A single tyrosine marks one end of the binding site on this bacterial DUF416 family protein. From there, a mostly helical surface of hydrophobic side chains and cysteines runs between acidic edges.

Target sequence: MFGDKFYKRLAELQPWQQTVYTLALAERMYPNYALFSQASGFGDAKAFRHALDQMWNYLTVKGSRVNLGAILEAFEVYIPEPGKFESYGAYPALDACVALGCAYNSVICRVGEEANDASHASVGTVAGFIEMLEERDLTDEELYEHEYMEAELEFQVELLKRVAHERDSDRILAIRTFAAQDGVSNIGISLEE

Starting minibinder: MRRFESVEEMEEYYEERLEELGSRLSEEERNTLKILIRMKIRRYKATGEISGPFSFVLRFLRE

Predicted complex (target, then binder):
Amino acid sequence: MFGDKFYKRLAELQPWQQTVYTLALAERMYPNYALFSQASGFGDAKAFRHALDQMWNYLTVKGSRVNLGAILEAFEVYIPEPGKFESYGAYPALDACVALGCAYNSVICRVGEEANDASHASVGTVAGFIEMLEERDLTDEELYEHEYMEAELEFQVELLKRVAHERDSDRILAIRTFAAQDGVSNIGISLEE
Amino acid sequence: MRRFESVEEMEEYYEERLEELGSRLSEEERNTLKILIRMKIRRYKATGEISGPFSFVLRFLRE
């Protein structure tokens, strides 16, 4: 997948850029969570959507007063434990929550590795999905050549390019639209109608 | 990235790290890190993979 050079570039982003990058990954993974929640009756897709929207608001609205810690704390009860579900969908749903948590932590604690962690979670979700489809373990080379992995890596390269600009609310909102990918997630899940 | 040989080792490591940081963390920071650690443990229980997200607690001391 990505090597040390890519992750070094990601870690060198300014704090707000790392937050936008991380939030964009969570945005892209939202359909994984929402579909799982609807199908299982567990969780709350509206709570996840709200948590995303509050972060985009925090990044784009001057003087925004958002209690991010309280939102994340309220959301915790909606995070699945995959072993309690028969559906494979619980795994990508958990990883969507991981990306969301990384986005929140990039503001609250701001350790500086949250974007890298979210990137690995997204790549890992795609890799696991490919192996589920192929019904076997694959080598890194086989995964790298799969169409879903190619799309994932291309998305993240383009996302990195888009965040590497001066802070501008219209650009951040454009990144949100790009991240949504017309409602199609990193594993091809769509929330059409 | 820290590797762990068991769930118990992982839990003990993160509990010790949070205690070492204790007085240096706000309540909001501590609660947030606990939520992330709980997600990491759930992921490990489900997949058997210890590595991955939320291993950054060690870097928190450097900043």

All structures and changes in binding described here were computed, and none was measured experimentally. Residues numbered up to 63 are the binder's, and all higher numbers are the target's.

In the starting design, the first baseline, helix 2 lay along the site. Its T32, I35, L36 and M39 covered the middle, R38 and R43 formed salt bridges, and A46 and T47 met the target's tyrosine, Y91. The following loop and helix 3 reached toward the target's E113 and D117.

## Variant 1: L33K/F54W

L33K/F54W was predicted to weaken binding greatly. L33 in helix 2 had rested on the target's C109, while F54 in the loop had touched V98 and C102 and made a backbone hydrogen bond to D117. A charge at the first position or a larger ring at the second may have fitted poorly, but the variant could not be placed reliably, so its contacts offered no explanation.

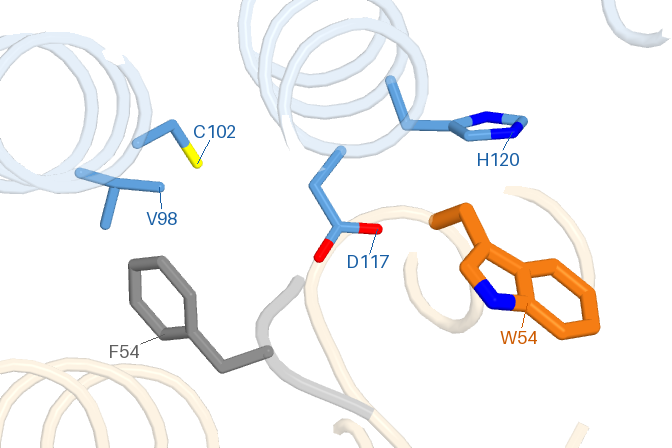
F54W, laid onto the earlier pose near V98, C102, D117 and H120, with the old side chain gray, the new one orange and target residues blue. Throughout, dashed lines are the polar contacts of just the one model drawn; the text follows the consensus of the predictions, so the two can differ.

## Variant 2: N31F/F56V

Predicted affinity fell with N31F/F56V. Phenylalanine at 31 in helix 2 still touched the target's E73 but could not keep asparagine's hydrogen bond, and I35 lost contact with that glutamate. In helix 3, V56 kept V111 and gained E114 while giving up N105, E113 and D117. Either set of losses could have been responsible.

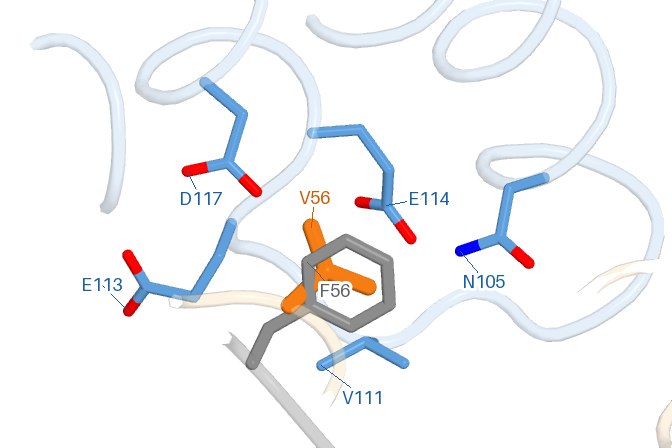
F56V beside the target's N105, V111, E113, E114 and D117.

## Variant 3: R42E/F54H

R42E/F54H left predicted affinity essentially unchanged, and the baseline stayed. In helix 2, E42 lost arginine's hydrogen bond to the target's I79 backbone and brought a negative charge close to E81, though it also reached L94. H54 made no lasting contact. The binder shifted, losing the salt bridge from R59 to E113 but gaining one from K40 to D117, so gains and losses may have cancelled.

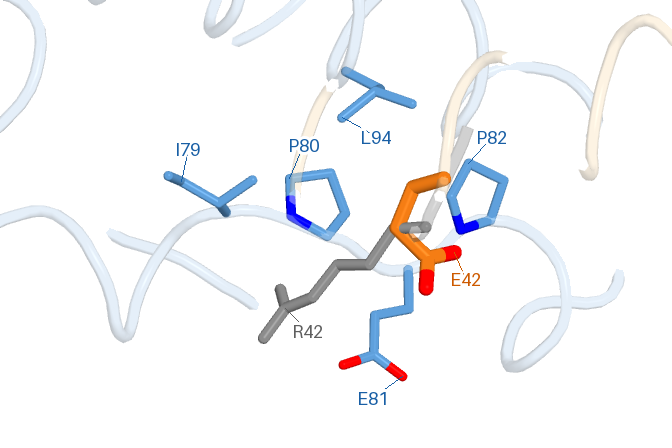
R42E among the target's I79, P80, E81, P82 and L94.

## Variant 4: L36M/F56A

The L36M/F56A variant was expected to be a much stronger binder, and it became the baseline. In helix 2, M36 stayed over the target's G101 and exchanged N105 for C102. A56 also left N105, but kept V111 and E113, added E114 and formed a backbone hydrogen bond to D117. The binder's P53 gained H120.

Flexible methionine may have suited the surface left open by glycine, and removing the ring may have let helix 3 settle against D117. Neither edit was tested alone, so the credit could not be divided.

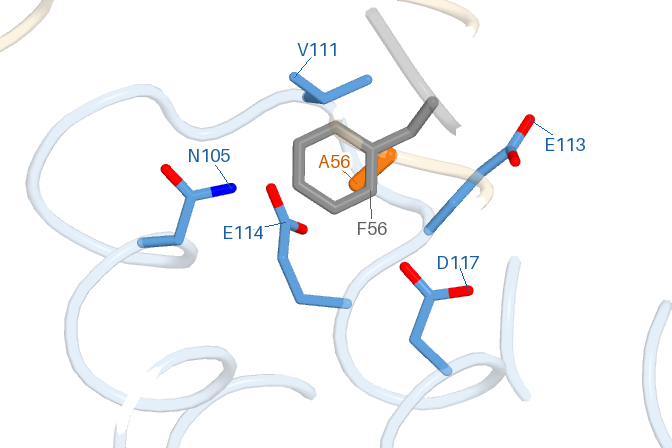
F56A with the target's N105, V111, E113, E114 and D117.

## Variant 5: K40Y/G52K

K40Y/G52K was expected to hurt binding. Neither original residue had held a steady contact. Y40 in helix 2 now touched the target's V98 and hydrogen-bonded to D117, while K52 in the loop stayed unengaged. However, P53 lost D117 and A121, and T47 lost Y91, suggesting that the new contacts came at the expense of more useful ones.

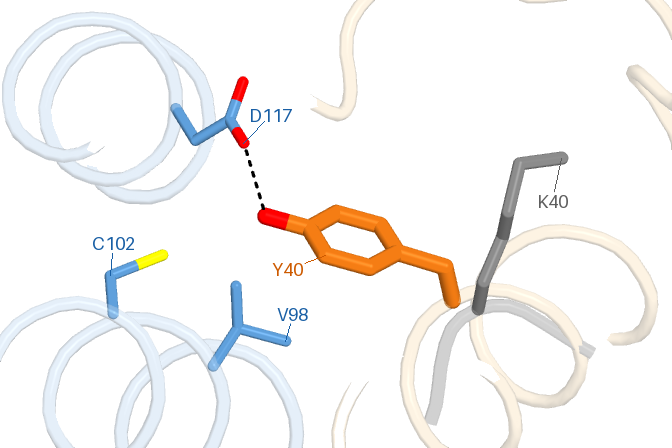
K40Y near the target's V98, C102 and D117.

## Variant 6: M39Q/A56E

By the model, M39Q/A56E was far less likely to bind. M39 in helix 2 had occupied a hydrophobic patch formed by the target's I79, C97 and V98, and A56 had sat among three acidic residues. No dependable pose emerged, but burying a polar amide and adding a negative charge beside E113, E114 and D117 were both plausible costs.

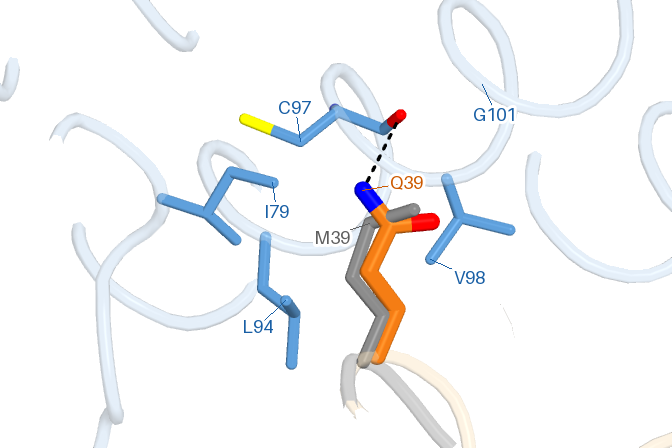
M39Q amid the target's I79, L94, C97, V98 and G101.

## Variant 7: E29A/A46T

With E29A/A46T, predicted affinity fell sharply. Toward opposite ends of helix 2, E29 had leaned on the target's C109, and A46 had fitted against P82 and Y91 with a backbone hydrogen bond to the tyrosine. Alanine may have been too short at 29, or branched threonine too bulky at 46. The complex was too uncertain to tell.

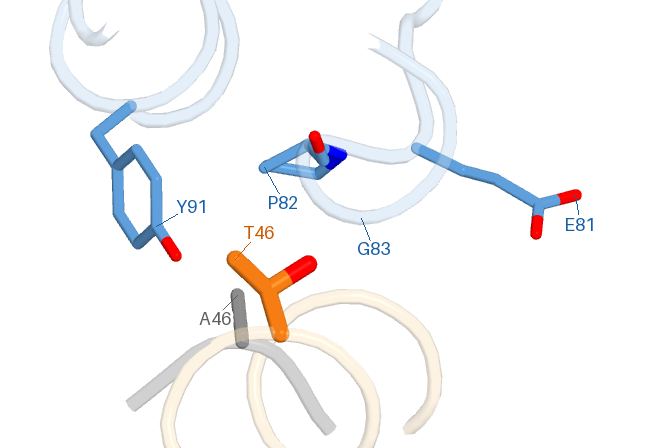
A46T, laid onto the earlier pose, by the target's E81, P82, G83 and Y91.

## Variant 8: M39L/P53G

M39L/P53G was predicted to weaken binding severely. Leucine kept only the target's I79, losing C97 and V98, so a hydrophobic residue of similar size did not reproduce methionine's reach. In the loop, proline had covered D117, H120 and A121, whereas glycine merely grazed D117, and S55 lost its backbone hydrogen bond there. Glycine probably loosened the loop as well as removing contact surface.

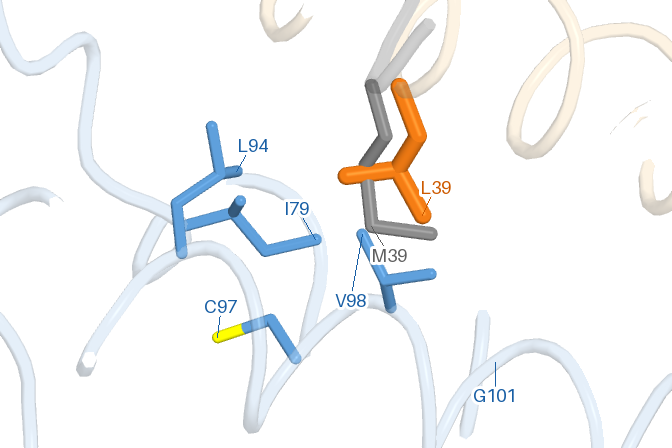
M39L with the target's I79, L94, C97, V98 and G101.

## Variant 9: R42L/P53G

R42L/P53G gave what was expected to be a much weaker binder. L42 lay against the target's E81 and L94, without arginine's hydrogen bond to the I79 backbone, and G53 had no stable contact. The binder moved, separating T47 from Y91, A56 from E114 and R59 from V111. Both ends of the interface suffered, though this pair alone could not show which edit was responsible.

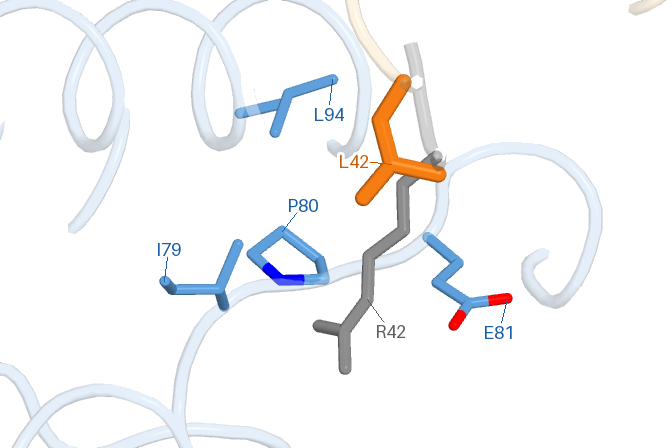
R42L beside the target's I79, P80, E81 and L94.

## Variant 10: E29Q/P53G

A steep fall in predicted affinity followed E29Q/P53G. E29 had touched the target's C109, and P53 the patch around H120, but the new contacts could not be modelled with confidence. Glutamine preserves glutamate's shape while removing its charge. A third large loss involving P53G cast suspicion on the glycine, although that charge might also have mattered.

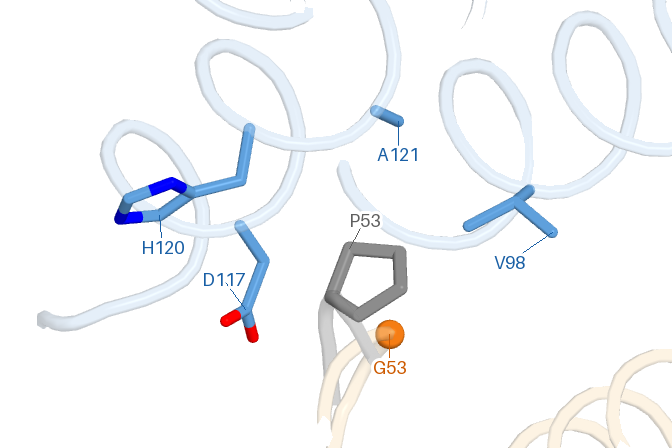
P53G, laid onto the earlier pose, near the target's V98, D117, H120 and A121.

## Variant 11: E28D/M39V

E28D/M39V was expected to hurt considerably. E28 in helix 2 had hydrogen-bonded to the backbone of the target's G69, whereas aspartate, one carbon shorter, only brushed N67 and I108. V39 retained I79 and V98 but missed C97. Contacts from T47, P53 and F54 also dropped away. Both new side chains seemed too short for their roles.

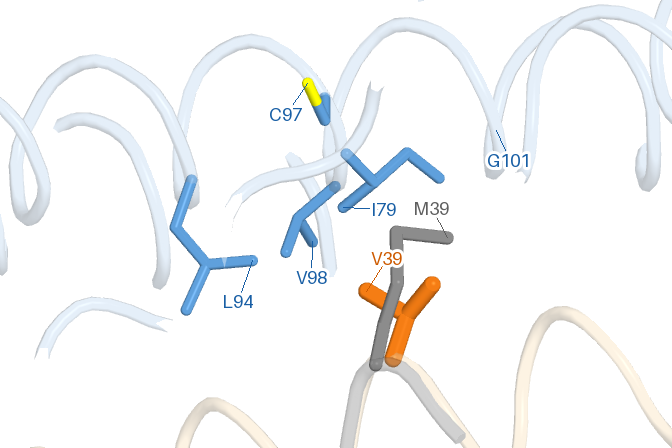
M39V facing the target's I79, L94, C97, V98 and G101.

## Variant 12: I35A/R59S

I35A/R59S made binding much less likely, by the model. A35 in helix 2 still met the target's L72 and E76 but no longer E73. In helix 3, R59 had lain against V111 and formed a salt bridge with E113, and serine scarcely reached either. Reduced hydrophobic burial and the missing charge pair could both have contributed.

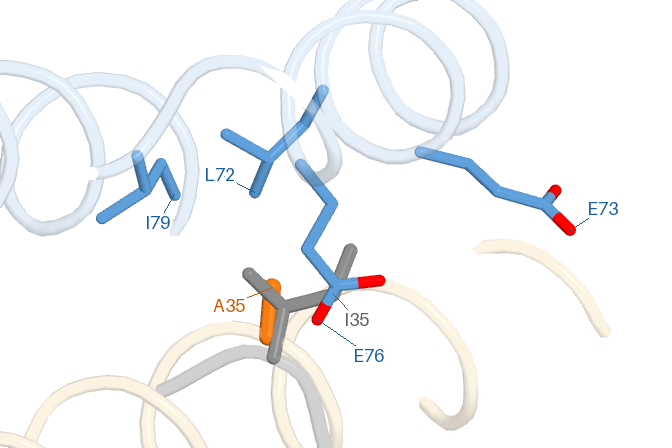
I35A next to the target's L72, E73, E76 and I79.

## Variant 13: A46M/A56I

A46M/A56I was predicted to weaken binding. M46 kept contact with the target's Y91 but lost P82 and the backbone hydrogen bond. I56 only skimmed V111 and no longer bonded to D117. A new salt bridge from K40 to D117 and a hydrogen bond from R42 to the P80 backbone apparently did not compensate. Larger side chains may have blocked the close backbone approach that alanine allowed.

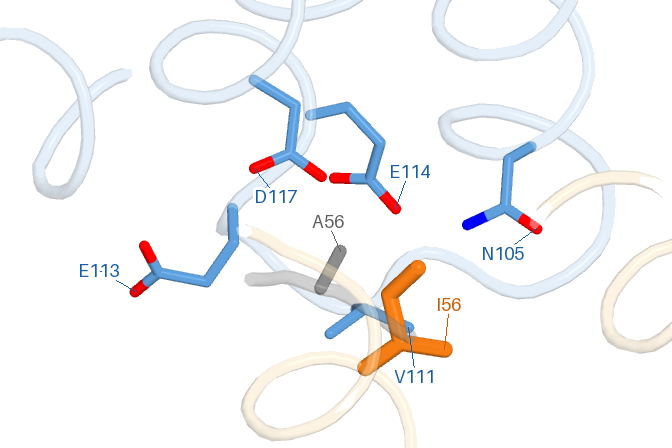
A56I near the target's N105, V111, E113, E114 and D117.

## Variant 14: R42D/S55R

Predicted affinity fell a long way with R42D/S55R. S55 in helix 3 had hydrogen-bonded to the target's D117 through both backbone and side chain, yet arginine found no steady partner despite the acidic surroundings. The binder was displaced so far that D42 met C109 and V111 instead of I79 and E81. Loss of serine's bonds or repulsion between D42 and E81 may have driven the move.

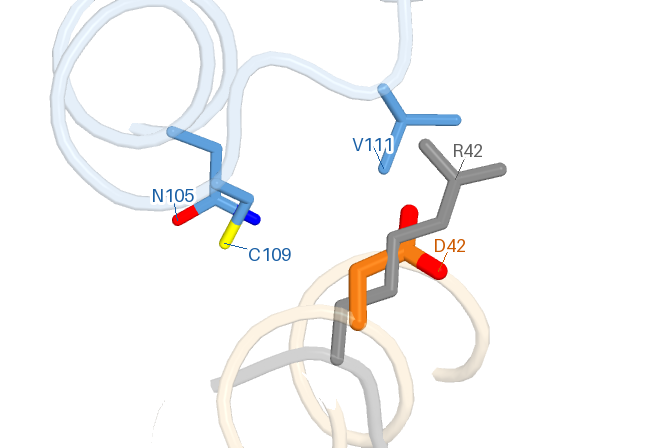
R42D, with the old binder laid onto the new pose, near the target's N105, C109 and V111.

## Variant 15: T47D/F60Y

The T47D/F60Y variant was expected to be a far weaker binder. T47 in helix 2 had touched the target's Y91, and F60 in helix 3 had covered C109 and V111. Neither replacement held a contact in the shifted pose, and P53 left D117, H120 and A121. Both edits added polar groups, which may have been costly to bury.

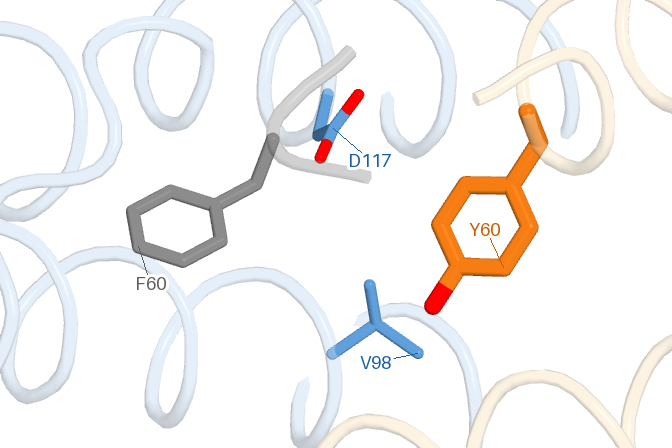
F60Y, with the old binder laid onto the new pose, and the target's V98 and D117.

## Variant 16: I35F/A46Q

I35F/A46Q was predicted to weaken binding drastically. I35 had nestled among the target's L72, E73 and E76, and A46 against P82 and Y91. Both replacements were larger, making crowding a reasonable guess, but there was no trustworthy pose to check it against.

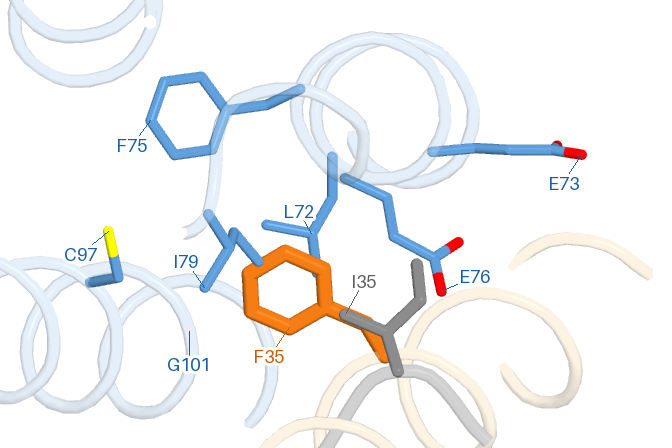
I35F among the target's L72, E73, F75, E76 and I79.

## Variant 17: R42L/I50Q

Predicted affinity rose with R42L/I50Q, which became the baseline. L42 gave up the hydrogen bond to the target's I79 backbone, kept E81 and added L94. Position 50 in the loop had no steady contact before or after, while T32 lost I108 and A56 lost V111.

Hydrophobic contact with L94 may have helped, as may a polar residue in the loop, and the contacts did not settle which. Leucine had touched the same residues in variant 9, pointing to P53G as the likelier cause of that decline.

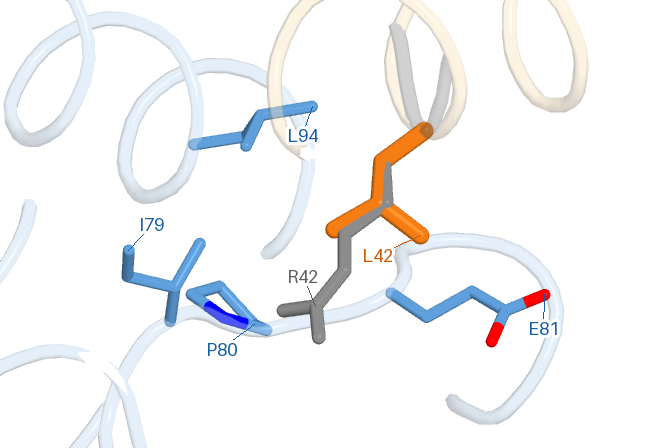
R42L with the target's I79, P80, E81 and L94.

## What the target wants from a binder

The best design was variant 17, which carried L36M/R42L/I50Q/F56A and was predicted to bind much more strongly than the start.

Final sequence: MRRFESVEEMEEYYEERLEELGSRLSEEERNTLKIMIRMKILRYKATGEQSGPFSAVLRFLRE

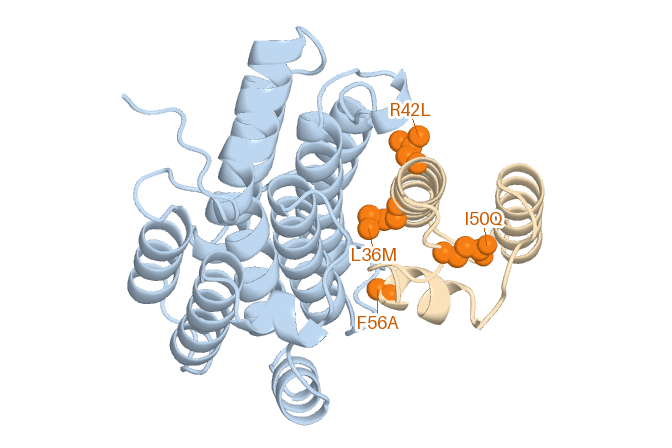
The final complex, with the target pale blue, the binder pale orange and side chains that differ from the start as orange spheres.

Because edits came in pairs, the preferences at single positions remained inferences. The predictions favored a hydrophobic face on helix 2, with I35 on the target's L72, M36 over G101 and C102, and long, unbranched M39 spanning I79, C97 and V98. Leucine suited position 42 beside L94. At the ends, they favored E28 reaching the G69 backbone, and small A46 with uncharged T47 against Y91.

Beyond that helix, the predictions favored rigid P53, then small S55 and A56 hydrogen-bonding to the target's D117, with nonpolar F60 joining L33 at C109. In the final model, the binder's R38, R43, K45 and R59 paired with E76, D95, E81 and E113, respectively, though of these only R59 was ever edited.

The predictions disfavored designs with glycine at 53, larger residues at 46, 55 or 56, shorter ones at 28, 35, 39 or 59, a ring at 35, or added polarity at 33, 39 or 60. Overall, they favored side chains long enough to fill the hydrophobic middle, and small enough near Y91 and D117 to let the binder's backbone come close.